# Fitting a helical minibinder to UPF0125 protein DD979_07545

The site on UPF0125 protein DD979_07545 posed a problem of mixed chemistry. Its strands and loops set small nonpolar and aromatic side chains beside charged ones, so a binder had to cover greasy surface while leaving polar groups access to a partner or to water.

Target sequence: MTPVLVEVAYALAEKQRIYLLEVEPGTTAREAAMRAPIQGDFPHVDVAGSDLGVFGKAVRDDHILREGDRVEIYRALIADPKQVRKQRAAAGKPKKRVKRSR

Starting minibinder, 78 residues: SELEAAQAYNRAENQSEILLGKFQREIERLGASRGQRRIIANDALRIIRRFLEENLVPDDAEELMAYIEELFEEVVNQ

Computed backbone of the complex, before any changes:
């Protein structure tokens, strides 16, 4: 049996962690995500209920991992997805740069 | 749909922040000067821009790209 090396990642704007795991061939994205010690660094993350991806693309829980895959645990959309996107659209485009952003 | 666009934006933002973390770790490992940090950041931002443009509607890609550029700029200038 040759282990498969994969990464599991979780990020906030201010804090990011990537965990390297050795897993058995046939290990799924969900299994790797659940194995990573994420809650040691991010105690409130519901890993079991989080959406997963690999390199920015959503994957099903049963996605079989390949050598070098990075499983990404996505933050939940908060409350109403429509409102979250509207808030980001309103806040994320700098209309005028503030000179004293210290 | 609006839900699909919100989910794509969420994934793209999460992915970009993961890459910010990789950038932080790499410049720390290298003891990178500000100039070296700028070069590495520019390479990462180019990759991120391409990803955002491929996966998001244009307005969302532009919005997120501007936000991510600010985060990288902050790290470069630490």
């Amino acid at each position: 049996m040759t282990p498969v090396l994969v990464e599991v990642a979780y990020a906030l704007a201010e804090k990011q962690r990537i965990y390297l795991l050795e897993v058995e061939p046939g290990t799924t994205a969900r299994e790797a995500a659940m194995r990573a010690p994420i809650q040691g660094d991010f105690p409130h993350v519901d890993v079991a209920g989080s959406d997963l991806g690999v390199f920015g693309k959503a994957v099903r829980d049963d996605h079989i991992l390949r050598e070098g895959d990075r499983v990404e645990i996505y933050r939940a959309l908060i409350a109403d997805p429509k409102q979250v996107r509207k808030q980001r659209a309103a806040a994320g485009k700098p209309k005028k740069r503030v000179k004293r952003s210290r | 749909s609006e839900l699909e666009a919100a989910q794509a934006y969420n994934r793209a933002e999460n992915q970009s922040e993961i890459l910010l973390g990789k950038f932080q770790r790499e410049i720390e490992r290298l003891g990178a000067s500000r100039g070296q940090r700028r070069i590495i950041a520019n390479d990462a931002l180019r990759i991120i821009r391409r990803f955002l443009e491929e996966n998001l509607v244009p307005d969302d890609a532009e919005e997120l790209m501007a936000y991510i550029e600010e985060l990288f700029e902050e790290v470069v200038n630490q």

The binder's first helix lay across the site, with lesser contacts from its second and third. Structures and binding changes alike were computed rather than measured, and reflect a model's assessment of each variant's interface. Every step applied one edit to the running best.

## Step 1: Q24K

Assessment of Q24K, in helix 1, suggested better predicted binding. The glutamine had made no lasting contact, whereas the lysine formed a hydrogen bond to target Q16. Its greater length probably brought a donor within reach of that amide. The edit was carried forward.

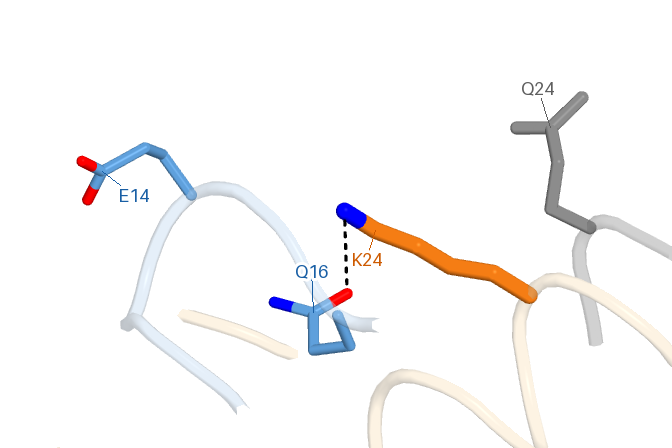
Q24K beside target E14 and Q16, with the old side chain gray, the new one orange and target residues blue. Throughout, dashed lines are the polar contacts of just the one model drawn; the text goes by what most predictions agree on, which may be fewer bonds.

## Step 2: G21H

The predicted consequence of G21H, in helix 1, was a large loss of binding. The glycine had only grazed target Q16, and with histidine the binder could not be placed reliably. An imidazole ring probably needed more room than the interface offered there. Glycine stayed.

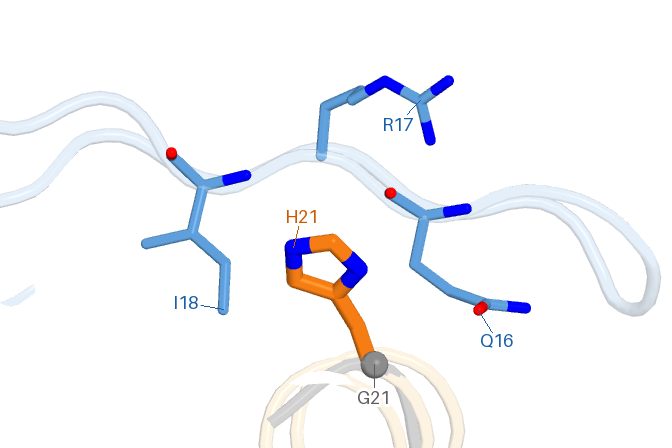
G21H laid onto the earlier pose, near target Q16, R17 and I18.

## Step 3: E17D

Set against the running best, E17D was inferior in modelled binding. The helix 1 glutamate had rested against target A13 and formed a salt bridge with target R75. Aspartate kept both contacts and added target L12, while binder Q15 gained a hydrogen bond to target R70. These contacts did not explain the decline, although a side chain shorter by one methylene may have reached R75 less comfortably. The edit was dropped.

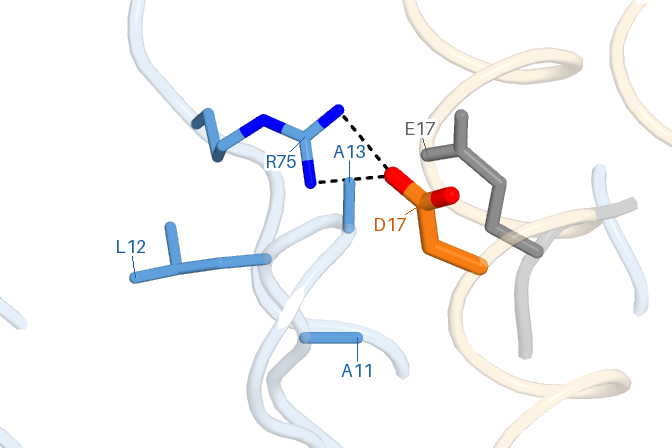
E17D with target A11, L12, A13 and R75.

## Step 4: E74W

E74W, in helix 3, was predicted to make essentially no difference to binding. Neither glutamate nor tryptophan engaged the target consistently, so the large indole apparently had nothing useful to cover. The running best kept E74.

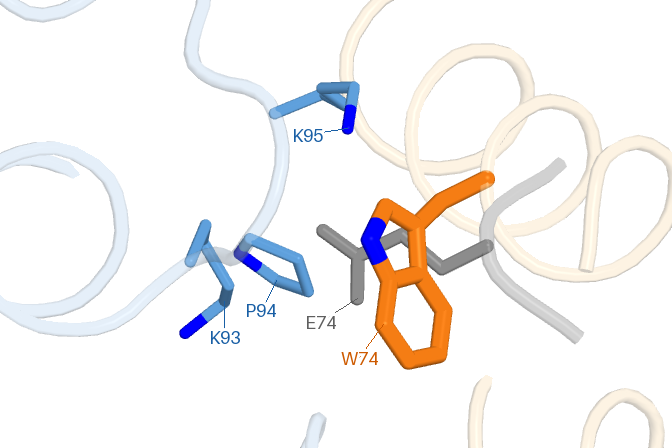
E74W with target K93, P94 and K95.

## Step 5: I18V

The computed verdict on binder edit I18V was strongly detrimental. This helix 1 isoleucine had nestled against target strand residues A9, A11, R70 and E72, and the valine variant yielded no dependable complex. Valine retains the branching but lacks one carbon, which suggested that the patch required a close nonpolar fit. Isoleucine was retained.

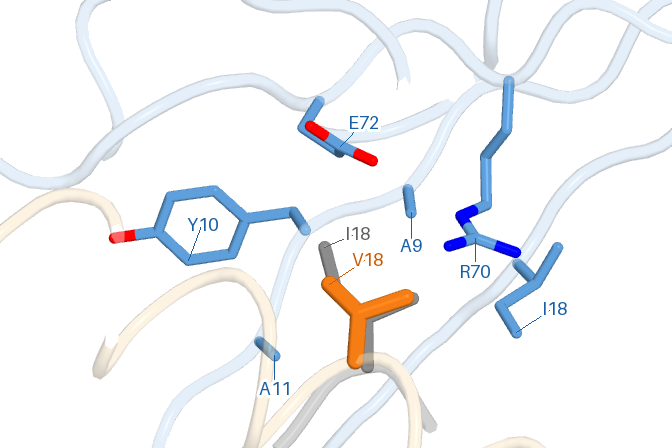
Binder I18V among target A9, Y10, A11, I18, R70 and E72.

## Step 6: Y67V

Evaluation of Y67V, in helix 3, pointed to poorer predicted binding. Tyrosine had brushed target A13; in a shifted pose, valine brushed target R97 and V98 instead. Binder E17 gained a hydrogen bond to the backbone of target A13. The tyrosine may have helped position the binder, though such faint contacts left the cause uncertain. The edit was discarded.

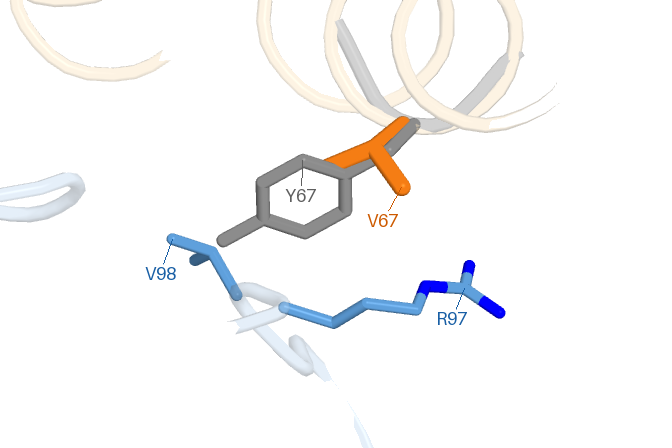
Y67V near target R97 and V98, with the old binder laid onto the new pose.

## Step 7: I18R

Binder edit I18R brought a large loss in predicted complex formation. Isoleucine's fit against target A9, A11, R70 and E72 gave way to an arrangement the model could not settle. Although arginine might in principle have paired with E72, it put a long, charged group by the alanines and the positive R70. As with valine, a poor fit seemed likely, and isoleucine stayed.

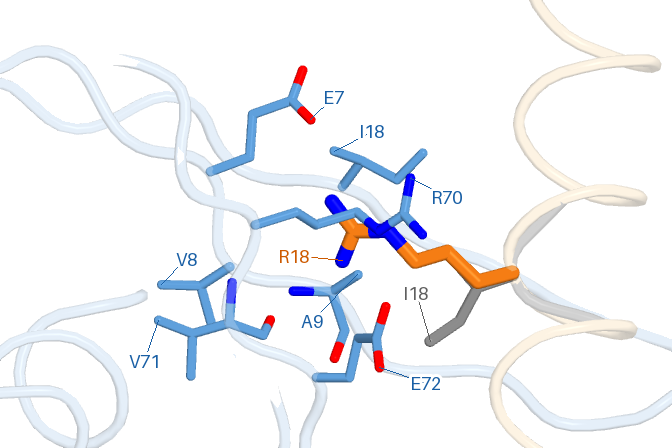
Binder I18R laid onto the earlier pose, with target E7, V8, A9, R70, V71 and E72.

## Step 8: E13L

Compared with the running best, E13L was predicted to bind far more weakly. The helix 1 glutamate had formed a salt bridge with target R75, and the leucine variant had no trustworthy placement. Leucine offers a guanidinium group neither an opposite charge nor a hydrogen bond acceptor, which probably accounted for the loss. The edit was set aside.

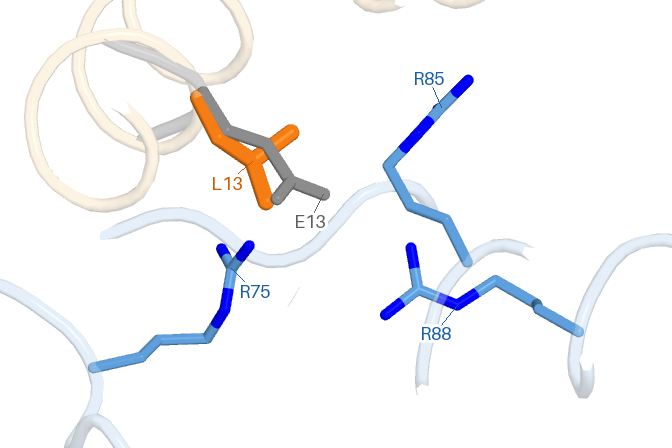
E13L laid onto the earlier pose, near target R75, R85 and R88.

## Step 9: E13D

E13D was also expected to impair binding severely. Aspartate preserved the charge that had paired with target R75, yet the modelled complex again became uncertain. Together with leucine, this implied that the position needed both a carboxylate and enough length to deliver it. Binder E13 remained.

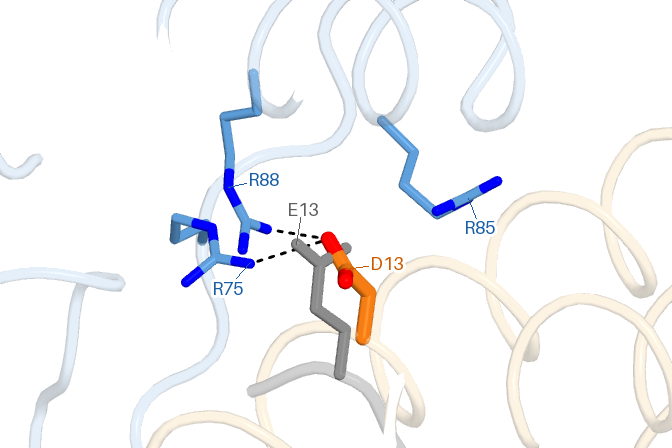
E13D with target R75, R85 and R88.

## Step 10: Y67W

Y67W was judged detrimental to predicted binding. Where tyrosine had only skimmed target A13, tryptophan pressed against target A13 and P94. The added contact did not explain the result. With both a smaller and a larger replacement faring worse, tyrosine's shape may have suited the placement of helix 3, and it was kept.

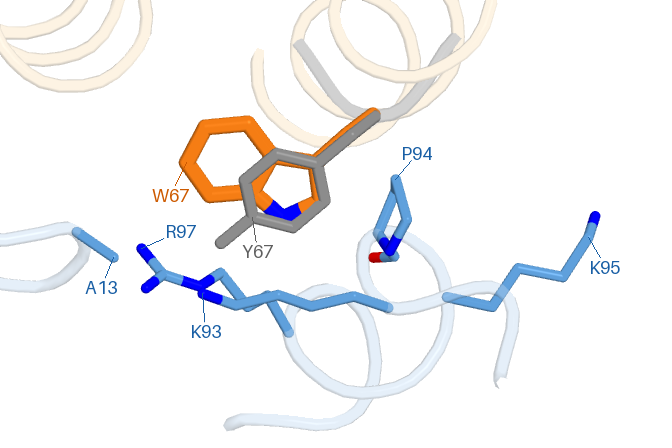
Y67W near target A13, K93, P94, K95 and R97, with the old binder laid onto the new pose.

## Step 11: R25I

Modelling R25I, in helix 1, predicted much better binding. Arginine had donated a hydrogen bond to the backbone of target I18, a residue that isoleucine met only lightly. Elsewhere, binder Q15 gained a hydrogen bond to the backbone of target F55 and contact with target E72. Removing a long, charged side chain may have let the helix seat better, outweighing the lost bond. The edit joined Q24K in the running best.

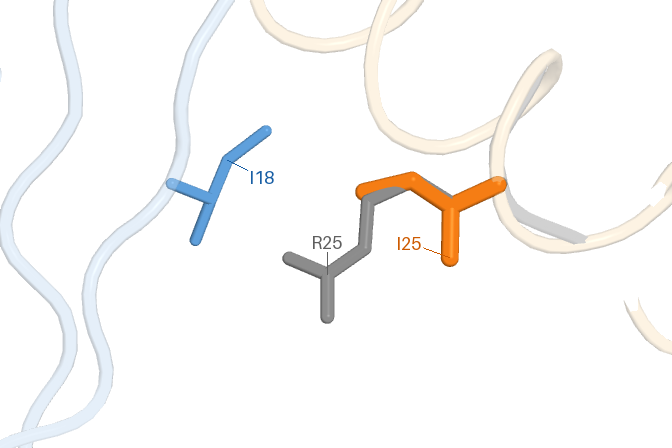
R25I beside target I18, with the old binder laid onto the new pose.

## Step 12: D60K

For D60K, in helix 3, the computed consequence was a large loss of binding. Neither residue held a steady target contact in this comparison, but helix 1 suffered. Binder R11 left target A58, binder N14 lost a hydrogen bond to target R75, and binder Q15 lost its bond to the backbone of target F55; binder E17 gained contact with target L12.

In the starting design D60 had paired with target R85, so reversing its charge may have repelled that basic region. The edit was not kept.

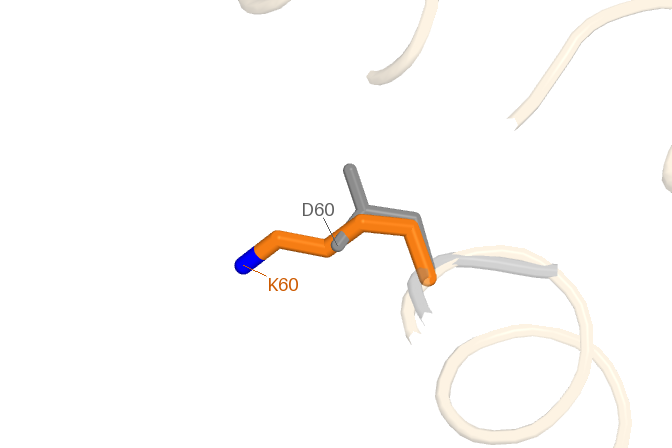
D60K with the old binder laid onto the new pose and no target residue close enough to draw.

## Step 13: N10L

Against the running best, N10L was far inferior in predicted binding. The helix 1 asparagine had hydrogen bonded to the backbone of target R75, whereas leucine lay against target V84 in a shifted pose. Binder R11 traded target A58 for a salt bridge with target D51, and binder N14 traded a hydrogen bond to target R75 for one to the backbone of target A11. Binder Q15 lost its bond to target F55, while binder E17 picked up target L12.

The asparagine's amide had probably held the helix in register, which a hydrocarbon could not do. N10 stayed.

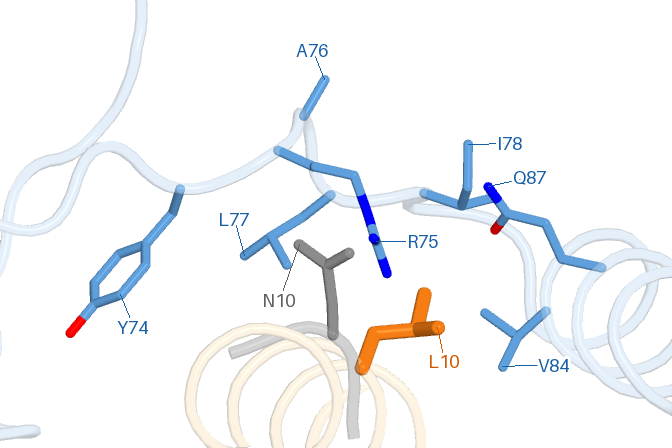
N10L with target Y74, R75, A76, L77, I78, V84 and Q87.

## Step 14: E17A

E17A was predicted to weaken binding greatly. Glutamate's contact with target A13 and salt bridge to target R75 gave way to alanine resting on target A11. The binder moved, separating its R11 from target A58 and costing its Q15 the bond to target F55 and the contact with target E72. As with aspartate, shortening this side chain appeared to compromise the link to R75, here removing it entirely. The edit was dropped.

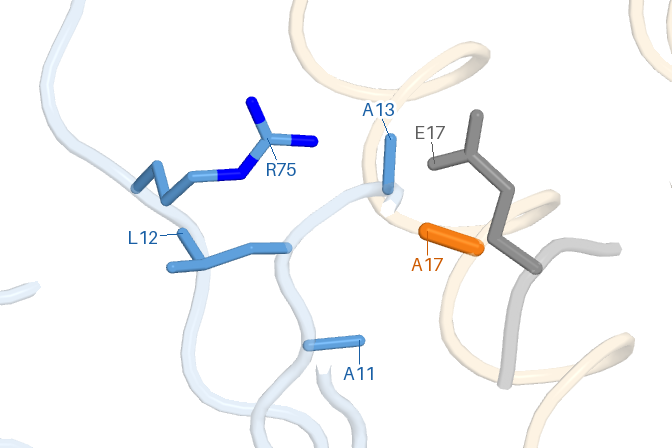
E17A with target A11, L12, A13 and R75.

## Step 15: Q15Y

The modelled verdict on Q15Y, in helix 1, was strongly beneficial. Glutamine had hydrogen bonded to the backbone of target F55 and touched target G56 and E72. Tyrosine instead lay against F55 and G56. A broad ring suits a loop offering an aromatic neighbor and glycine's exposed backbone, and this packing probably repaid the lost hydrogen bond. The edit was carried forward.

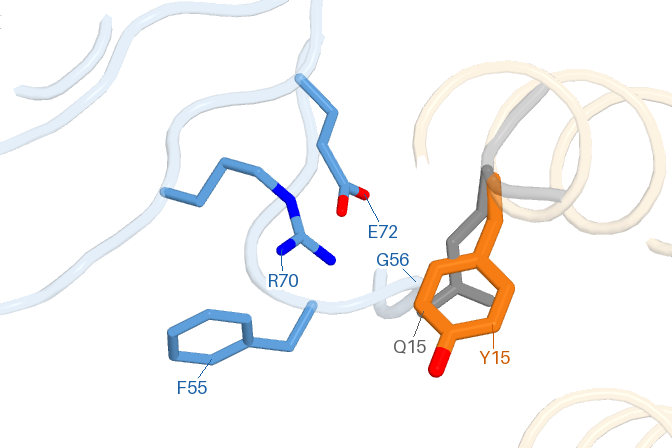
Q15Y near target F55, G56, R70 and E72, with the old binder laid onto the new pose.

## Step 16: E17Q

Assessment of E17Q suggested roughly unchanged predicted binding. Glutamine kept the contact with target A13 and replaced the salt bridge to target R75 with a hydrogen bond. Read alongside aspartate and alanine, this implied that length and a polar tip mattered more here than charge. The running best retained glutamate.

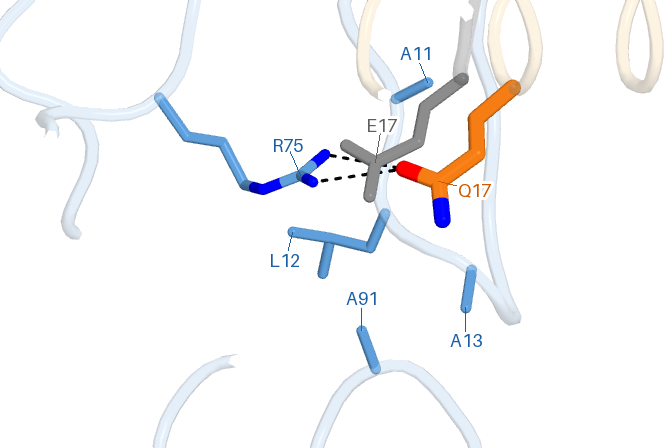
E17Q with target A11, L12, A13, R75 and A91.

## The design with Q15Y, Q24K and R25I

The best design overall combined Q15Y, Q24K and R25I. Its interface was modelled with confidence, and its predicted binding ranked far above that of the start.

Final sequence: SELEAAQAYNRAENYSEILLGKFKIEIERLGASRGQRRIIANDALRIIRRFLEENLVPDDAEELMAYIEELFEEVVNQ

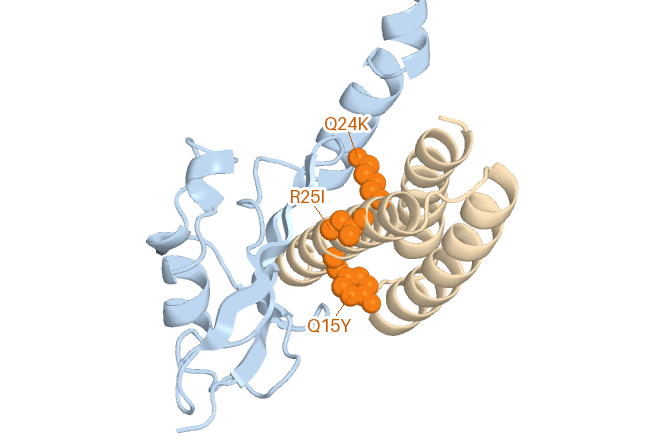
The whole final complex, with the target pale blue, the binder pale orange and the side chains from Q15Y, Q24K and R25I as orange spheres.

## What this target wants from a binder

The predictions favored a first helix that surrounded target R75 with polar groups: amides at binder N10 and N14 for its backbone, a full-length glutamate at position 13, and glutamate or glutamine at 17. For packing, they favored isoleucine at binder position 18 against the target's strands and tyrosine at 15 against target F55 and G56. Farther along the binder helix, glycine at 21, lysine at 24 and isoleucine at 25 each fared better than the alternative compared.

Other binder residues supported the modelled interface but were never varied: R11 against target A58 and Y74, K22 paired with target E7, F51 against target G56, N55 bonded to target K57, and E63 paired with target R85.

The predictions argued against shortening binder residues 13, 17 or 18, putting leucine at 10 or 13, adding bulk at 21, introducing positive charge at 18 or 60, and replacing Y67 with valine or tryptophan. They favored side chains matched to their partners in reach, shape and polarity over ones that merely added contact.